# Mutating a minibinder against an ABM domain-containing protein

The target was an ABM domain-containing protein from the Terrabacteria group.

Target sequence: MSVVKINAITVPEGKGADLEARFVGRDHDVEQQPGFESFQLLRPTAGGSRYFVVSTWVDEDAYQAWRTGQAGARHGGGNPVATGAELLEFETVTL

Starting minibinder sequence: MEEERLEELEERRRRIAEKIMDILLDSEDLRSDSELFFMIDFMYQLIERGGVSKEGIEYIAERLDRSGEFYELIEEYLEVVEEIEEQ

Structure prediction before any mutation:
């Protein structure tokens, strides 16, 4: 039902705090999008070195409406399978 | 020999990509969630995919108050990518 989208990114050494500050200081405008559920920035602590930018949406259509409505949002507007390594996409499983 | 040259070019490409990423991370010109997600995708393409589109470059540059250094680094980056593609 809910879908999760994860962008994984390596930042230059010593720039993790700068990335975090950029997200802390953002406009928060996505929170107004229909079907938006949550947003997280995950800092790596062990097992890997990449940050994860995680968004959760009620369904794929809600996510796609946001992505196609963005100026220059070509990375998310193309074929969903074309860049699997760039964007990780999930459906939630009810437990 | 060709393997050594390719490795040198890839290292140079990554180094330039990191300089571009430094500019983007230091700038506060991109502020909306859409702009930040685009920036993240752009940085990913630079470092992990080894190339960026003209449209992506223009999106970023149009939103930077000062884009001269960005364009200079992008040009250098693309020259290295072109050399890699010739290997």
């Amino acid at each position: 039902m809910s879908v999760v989208k994860i962008n994984a990114i390596t930042v230059p050494e010593g720039k993790g705090a700068d990335l975090e500050a950029r997200f802390v200081g953002r406009d928060h405008d996505v929170e107004q999008q229909p079907g938006f559920e949550s947003f997280q920035l995950l800092r790596p602590t062990a097992g890997g070195s990449r940050y994860f930018v995680v968004s959760t949406w009620v369904d794929e259509d809600a996510y796609q409406a946001w992505r196609t409505g963005q100026a220059g949002a070509r990375h998310g507007g193309g074929n969903p399978v074309a860049t699997g390594a760039e964007l990780l996409e999930f459906e939630t499983v009810t437990l | 020999m060709e393997e050594e040259r390719l490795e040198e070019l890839e290292e140079r490409r990554r180094r330039i990509a990191e300089k571009i990423m430094d500019i983007l991370l230091d700038s506060e010109d991109l502020r909306s969630d859409s702009e930040l997600f685009f920036m993240i995708d752009f940085m990913y393409q630079l470092i992990e995919r080894g190339g960026v589109s003209k449209e992506g470059i223009e999106y970023i540059a149009e939103r930077l108050d000062r884009s001269g250094e960005f364009y200079e680094l992008i040009e250098e980056y693309l020259e290295v990518v072109e050399e890699i593609e010739e290997q």

All structures, and the direction of every change in binding, were computational predictions that no experiment checked.

## Helices 2 and 3

The first variant, p.Tyr44Gln, was predicted to stabilize the complex and became the best design so far. On binder helix 2, Tyr44 had rested against target Ala85 and Glu86, hydrogen-bonding to the Glu86 backbone. Gln44 instead lay among target Ile9, Thr10, Gly84 and Ala85 and bonded to the Thr10 backbone. A slim, flexible amide probably suited this site better than a ring.

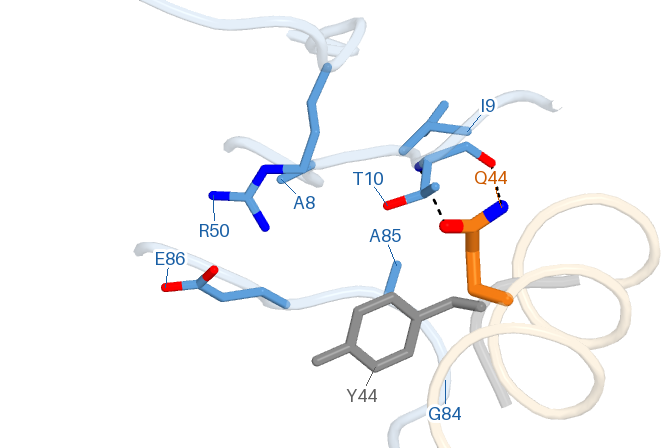
The p.Tyr44Gln site, with the old side chain in gray, the new in orange, and target residues including Ile9, Thr10 and Glu86 in blue. In every panel, a dashed line is a polar contact in that particular model; only those that persist from model to model count as bonds in the text.

With p.Leu36Phe/p.Phe38Gln, also on helix 2, the modelled interaction got weaker. Phe36 kept leucine's neighbors, target Arg22, Phe23 and Arg26, but binder Ile40 lost contact with Phe23, suggesting crowding. Position 38 had no consistent target contact before or after, though its contribution could not be excluded.

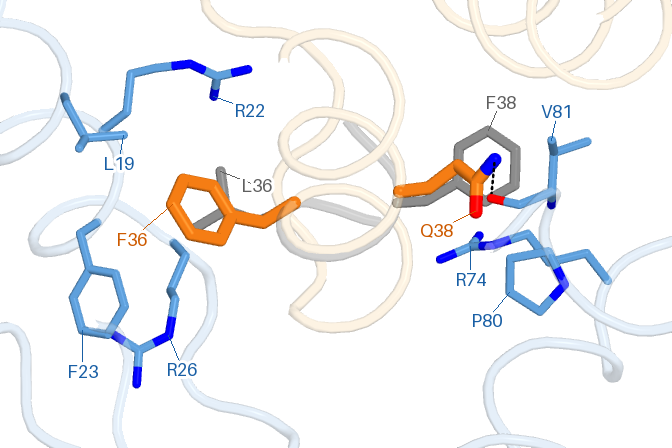
The p.Leu36Phe/p.Phe38Gln sites, with target residues including Arg22, Phe23 and Arg26.

On helix 3, p.Gly56His was predicted to destabilize the complex. Unlike glycine, histidine reached target Pro80 and hydrogen-bonded to its backbone. However, the binder loop between helices 1 and 2 lost hydrogen bonds to target Arg22, Gly25 and Asp27, which may have outweighed the gain.

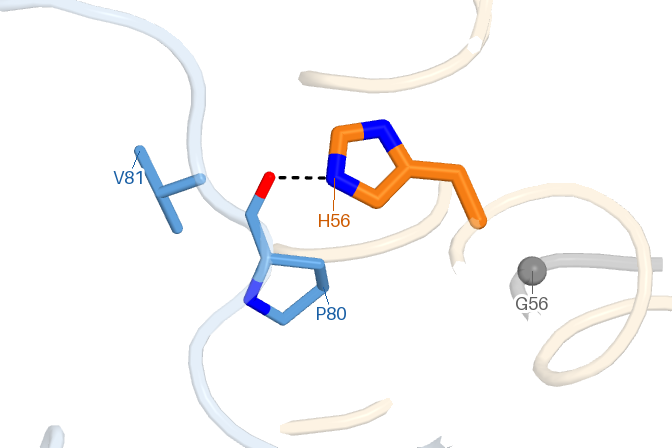
The p.Gly56His mutation beside target Pro80 and Val81.

Tried alone, p.Leu36Phe weakened the modelled interaction. The ring again met the same neighbors, while binder Ile40 lost target Phe23 and binder Ser32 lost its backbone hydrogen bond to target Asp27. This mutation was therefore unfavorable by itself, perhaps because its bulk displaced nearby contacts.

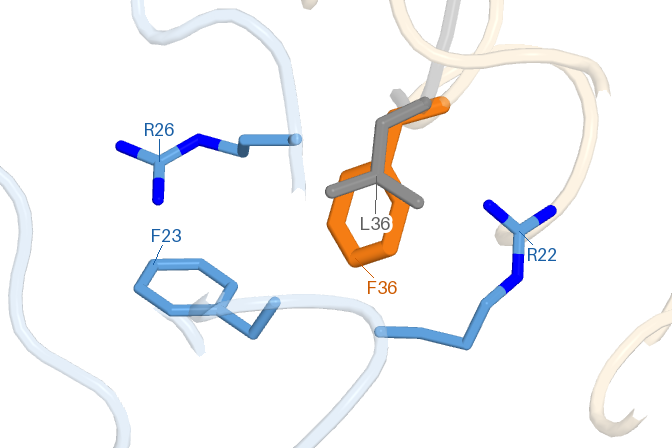
The p.Leu36Phe mutation among target Arg22, Phe23 and Arg26.

## The loop and the start of helix 2

The modelled interaction got much weaker with p.Asp29Trp. Binder Asp29 had hydrogen-bonded through its backbone to target Arg22, which tryptophan only grazed. Binder Arg31 also lost its bond to target Gly25 and its salt bridge to target Asp27. Side chains influence backbone shape, so the large ring may have distorted the loop.

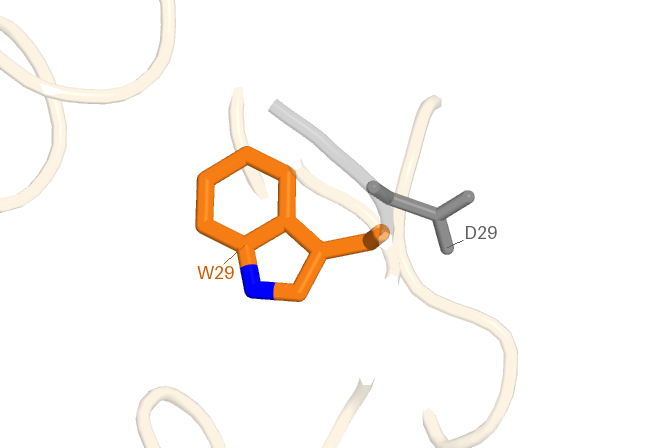
The p.Asp29Trp site, with no target residue near enough to draw.

The variant p.Ser34Ala/p.Ile40Glu was predicted to destabilize the complex. Ala34 kept contact with target Gln70 and added Trp66, while Glu40 took isoleucine's place against target Ile9 and Phe23. Binder Gln44 also stopped packing against target Ile9 and Thr10. Placing a charge on a hydrophobic patch was a plausible cost, although neither mutation was isolated.

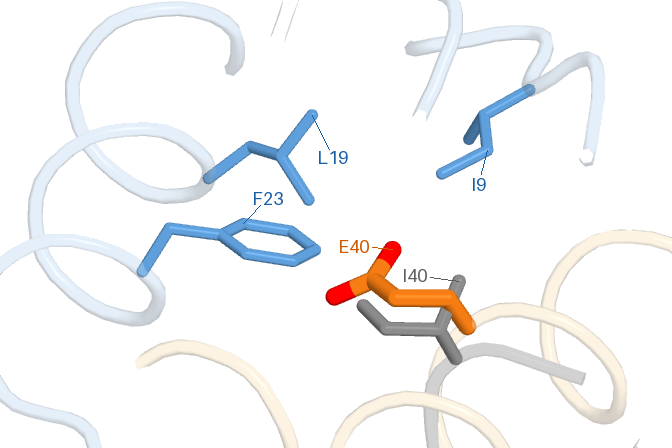
The p.Ile40Glu mutation facing target Ile9, Leu19 and Phe23.

A large predicted destabilization followed p.Arg31Gly/p.Phe42Tyr. Binder Arg31 had bonded to the target Gly25 backbone and held target Asp27 by a salt bridge and a backbone hydrogen bond. Gly31 made only glancing contact, and position 42 had no lasting target partner in either form. Losing the charge and loosening the loop seemed the likelier explanation, though the pairing left this unproven.

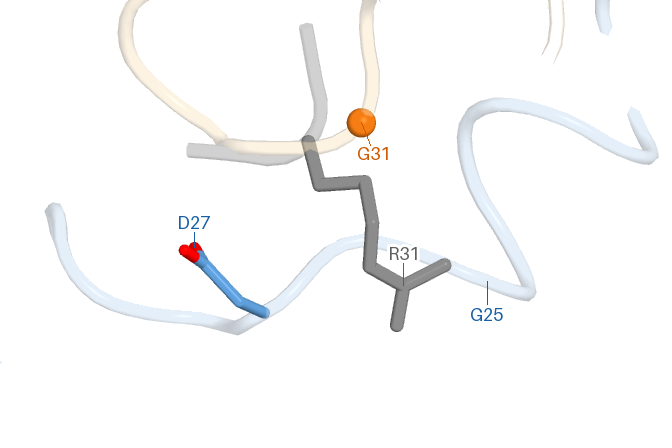
The p.Arg31Gly mutation near target Gly25 and Asp27.

The loop mutation p.Leu30Gln made the modelled interaction much weaker. Leu30 had only brushed target Arg22, whereas Gln30 hydrogen-bonded to the target Gly25 backbone. Meanwhile, binder Arg31 lost its own bond to Gly25 and its salt bridge to target Asp27. Leucine may have mattered mainly by keeping the loop in shape.

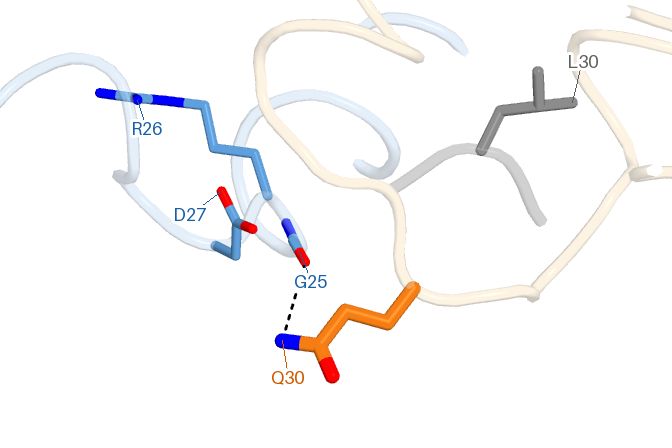
The p.Leu30Gln site with target Gly25, Arg26 and Asp27, the old binder overlaid on the new pose.

## Helix 1 and the far end of helix 2

The pair p.Leu24Gln/p.Gln45Tyr was predicted to destabilize the complex greatly. On helix 1, position 24 kept its backbone hydrogen bond to target Arg22. On helix 2, Tyr45 lay against target Thr83 and Gly84 but lacked glutamine's bond to the target Val81 backbone. Contacts with target Thr10 and Arg74 were lost elsewhere, yet these changes did not clearly explain so large an effect.

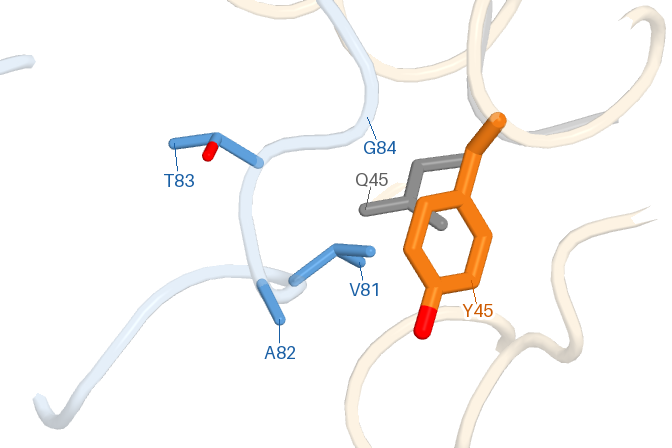
The p.Gln45Tyr mutation alongside target Val81 through Gly84.

With p.Glu18Ser/p.Met21Ile on helix 1, the modelled interaction got stronger, and both mutations joined Gln44 in the best design so far. Glu18 and Met21 had each leaned on target Pro12. Ser18 now hydrogen-bonded to target Lys15, Ile21 touched both Pro12 and Lys15, and binder Ile47 also reached Pro12. The shorter side chains may have let the helices settle more snugly, but neither could be credited separately.

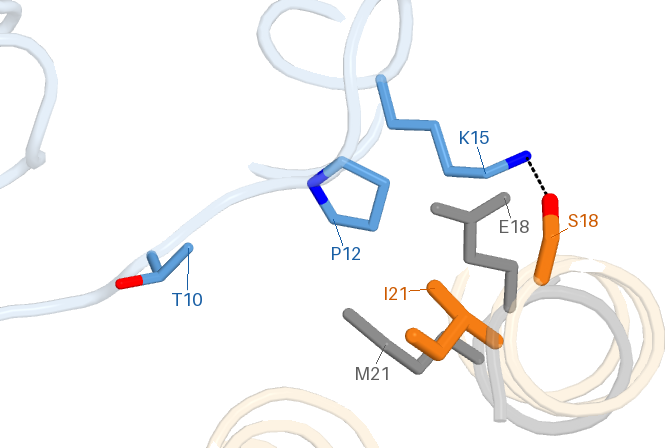
The p.Glu18Ser/p.Met21Ile sites with target Thr10, Pro12 and Lys15.

## The loop and its flanking helices

On this new background, p.Leu30Gln was predicted to destabilize the complex. Leucine's backbone hydrogen bond to target Arg22 gave way to faint contact with target Gly25 and Arg26. Binder Arg31 again lost its bond to target Gly25 and its salt bridge to target Asp27, supporting a loop-shaping role for leucine.

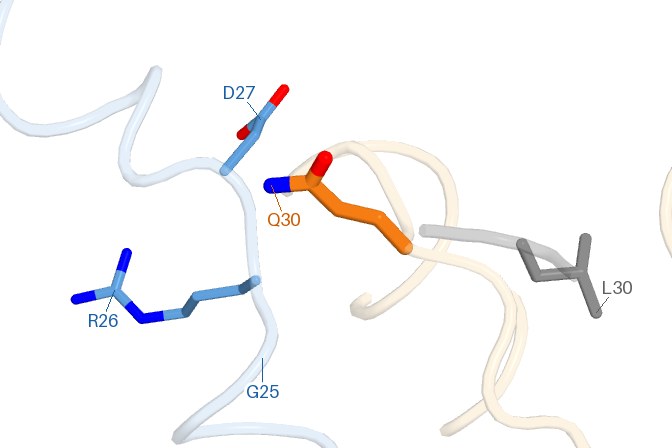
The p.Leu30Gln mutation near target Gly25, Arg26 and Asp27, with the old binder superimposed on the new pose.

The modelled interaction weakened with p.Arg31Lys/p.Ile40Val. Lys31 kept the backbone hydrogen bond to target Asp27 but lost the salt bridge and the bond to target Gly25. Val40 still touched target Ile9 and Phe23 and added Val53. Lysine's amine probably could not reproduce the bonding of arginine's broad guanidinium group, although valine may also have contributed.

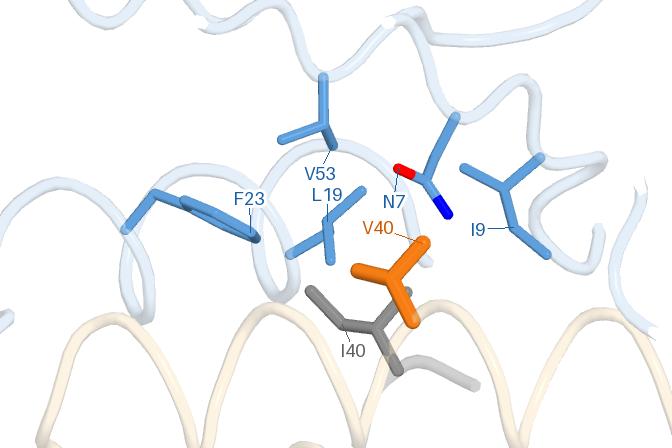
The p.Ile40Val site, with target residues including Ile9, Phe23 and Val53.

The variant p.Phe37Met/p.Leu78Arg left the modelled interaction essentially unchanged and was not kept. On helix 2, Phe37 had nestled against target Phe39, Val53 and Trp66, whereas Met37 touched target Asn7, Phe23 and Val53. Position 78, on helix 4, made no steady contact either way. One largely hydrophobic arrangement may have substituted for another.

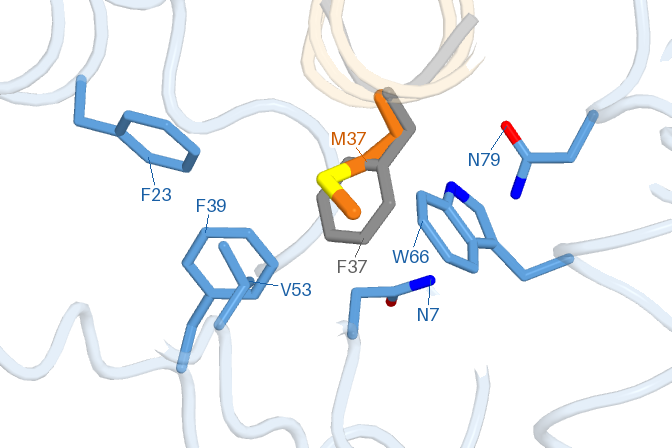
The p.Phe37Met site, with target residues including Phe23, Phe39, Val53 and Trp66.

In the loop, p.Glu28Leu/p.Arg31Lys was predicted to destabilize the complex. Leu28 gained a backbone hydrogen bond to target Arg22 as binder Asp29 lost its own, and Lys31 only skimmed target Asp27. Although lysine was again not tested alone, the result suggested that positive charge was not enough at position 31.

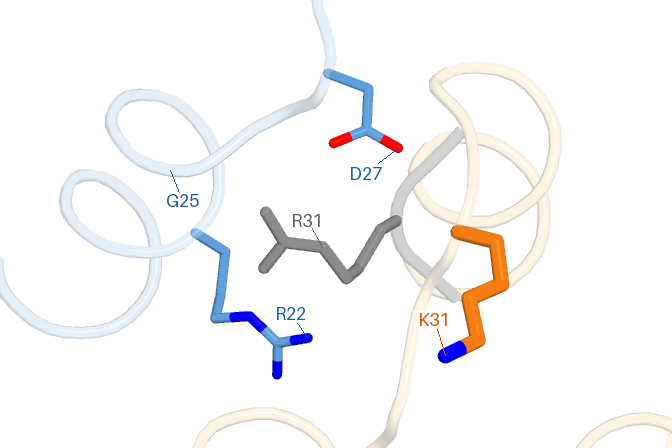
The p.Arg31Lys mutation near target Arg22, Gly25 and Asp27.

Combining p.Ser34Ala/p.Gln44Arg made the modelled interaction weaker. Ala34 touched target Trp66 but lost serine's hydrogen bond to target Gln70. Arg44 gained a hydrogen bond to target Asn7 and a salt bridge to target Glu86, while giving up the target Thr10 backbone. Like the original tyrosine, it favored Glu86 over Thr10, possibly a poor exchange, though Ala34 could have shared the cost.

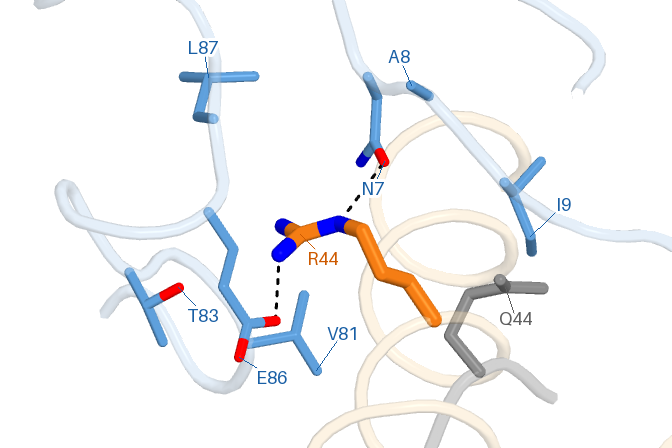
The p.Gln44Arg site, with target residues including Asn7, Ile9 and Glu86.

Predicted stability stayed about the same with p.Ser18Arg/p.Phe37Ser, which was not carried forward. Arg18 traded the hydrogen bond to target Lys15 for contact with target Pro12. Ser37 left the hydrophobic cluster of target Phe39, Val53 and Trp66 and scarcely reached target Arg67 and Gln70. The contacts did not explain why losing so much packing was tolerated.

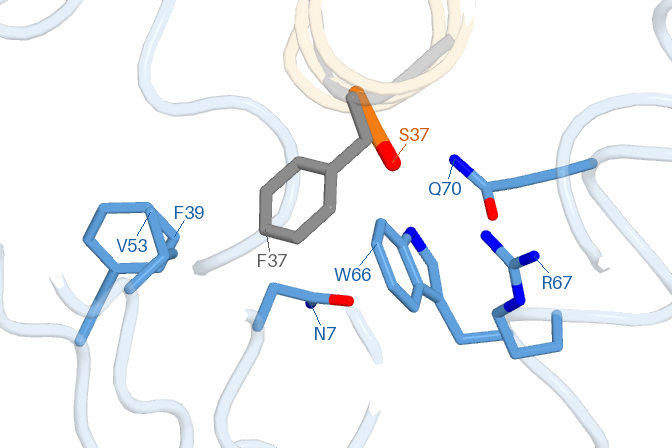
The p.Phe37Ser site, with target residues including Phe39, Val53, Trp66 and Gln70.

## The whole interface

The best design overall carried p.Glu18Ser/p.Met21Ile/p.Tyr44Gln. Its interface was predicted with confidence, and its modelled interaction was much stronger than that of the starting design.

Final sequence: MEEERLEELEERRRRIASKIIDILLDSEDLRSDSELFFMIDFMQQLIERGGVSKEGIEYIAERLDRSGEFYELIEEYLEVVEEIEEQ

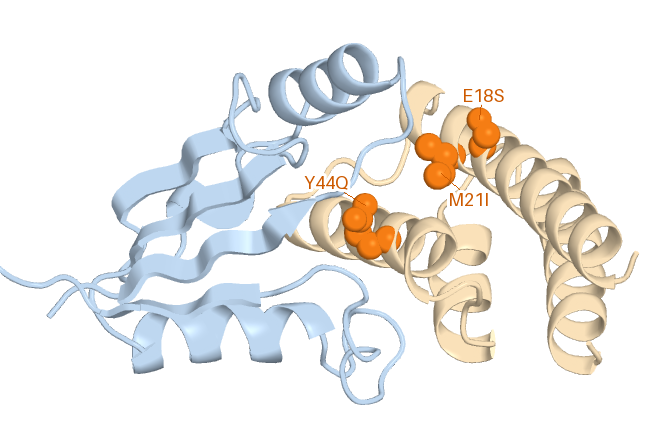
The final complex, with the target in pale blue, the binder in pale orange and the side chains that differ from the start as orange spheres.

The predictions favored preserving the binder loop against target Arg22, Gly25 and Asp27. That meant arginine at 31 for its salt bridge and hydrogen bonds, with Asp29 and Leu30 apparently maintaining the shape. Every variant that altered this loop fared worse, even when it gained a hydrogen bond.

On the binder helices, they favored glutamine at 44 to reach the target Thr10 backbone, and the aliphatic Leu36 and Ile40 around target Phe23. Ser18 and Ile21 were favored as a pair near target Pro12 and Lys15. Polar Ser34 and Gln45 seemed worth keeping, though the evidence came only from paired mutations, while position 37 appeared tolerant despite its hydrophobic contacts.

The predictions argued against tryptophan at binder position 29, glutamine at 30, phenylalanine at 36, tyrosine at 44 and histidine at 56. Less directly, they disfavored glycine or lysine at 31, a negative charge at 40, arginine at 44, and Gln24 together with Tyr45.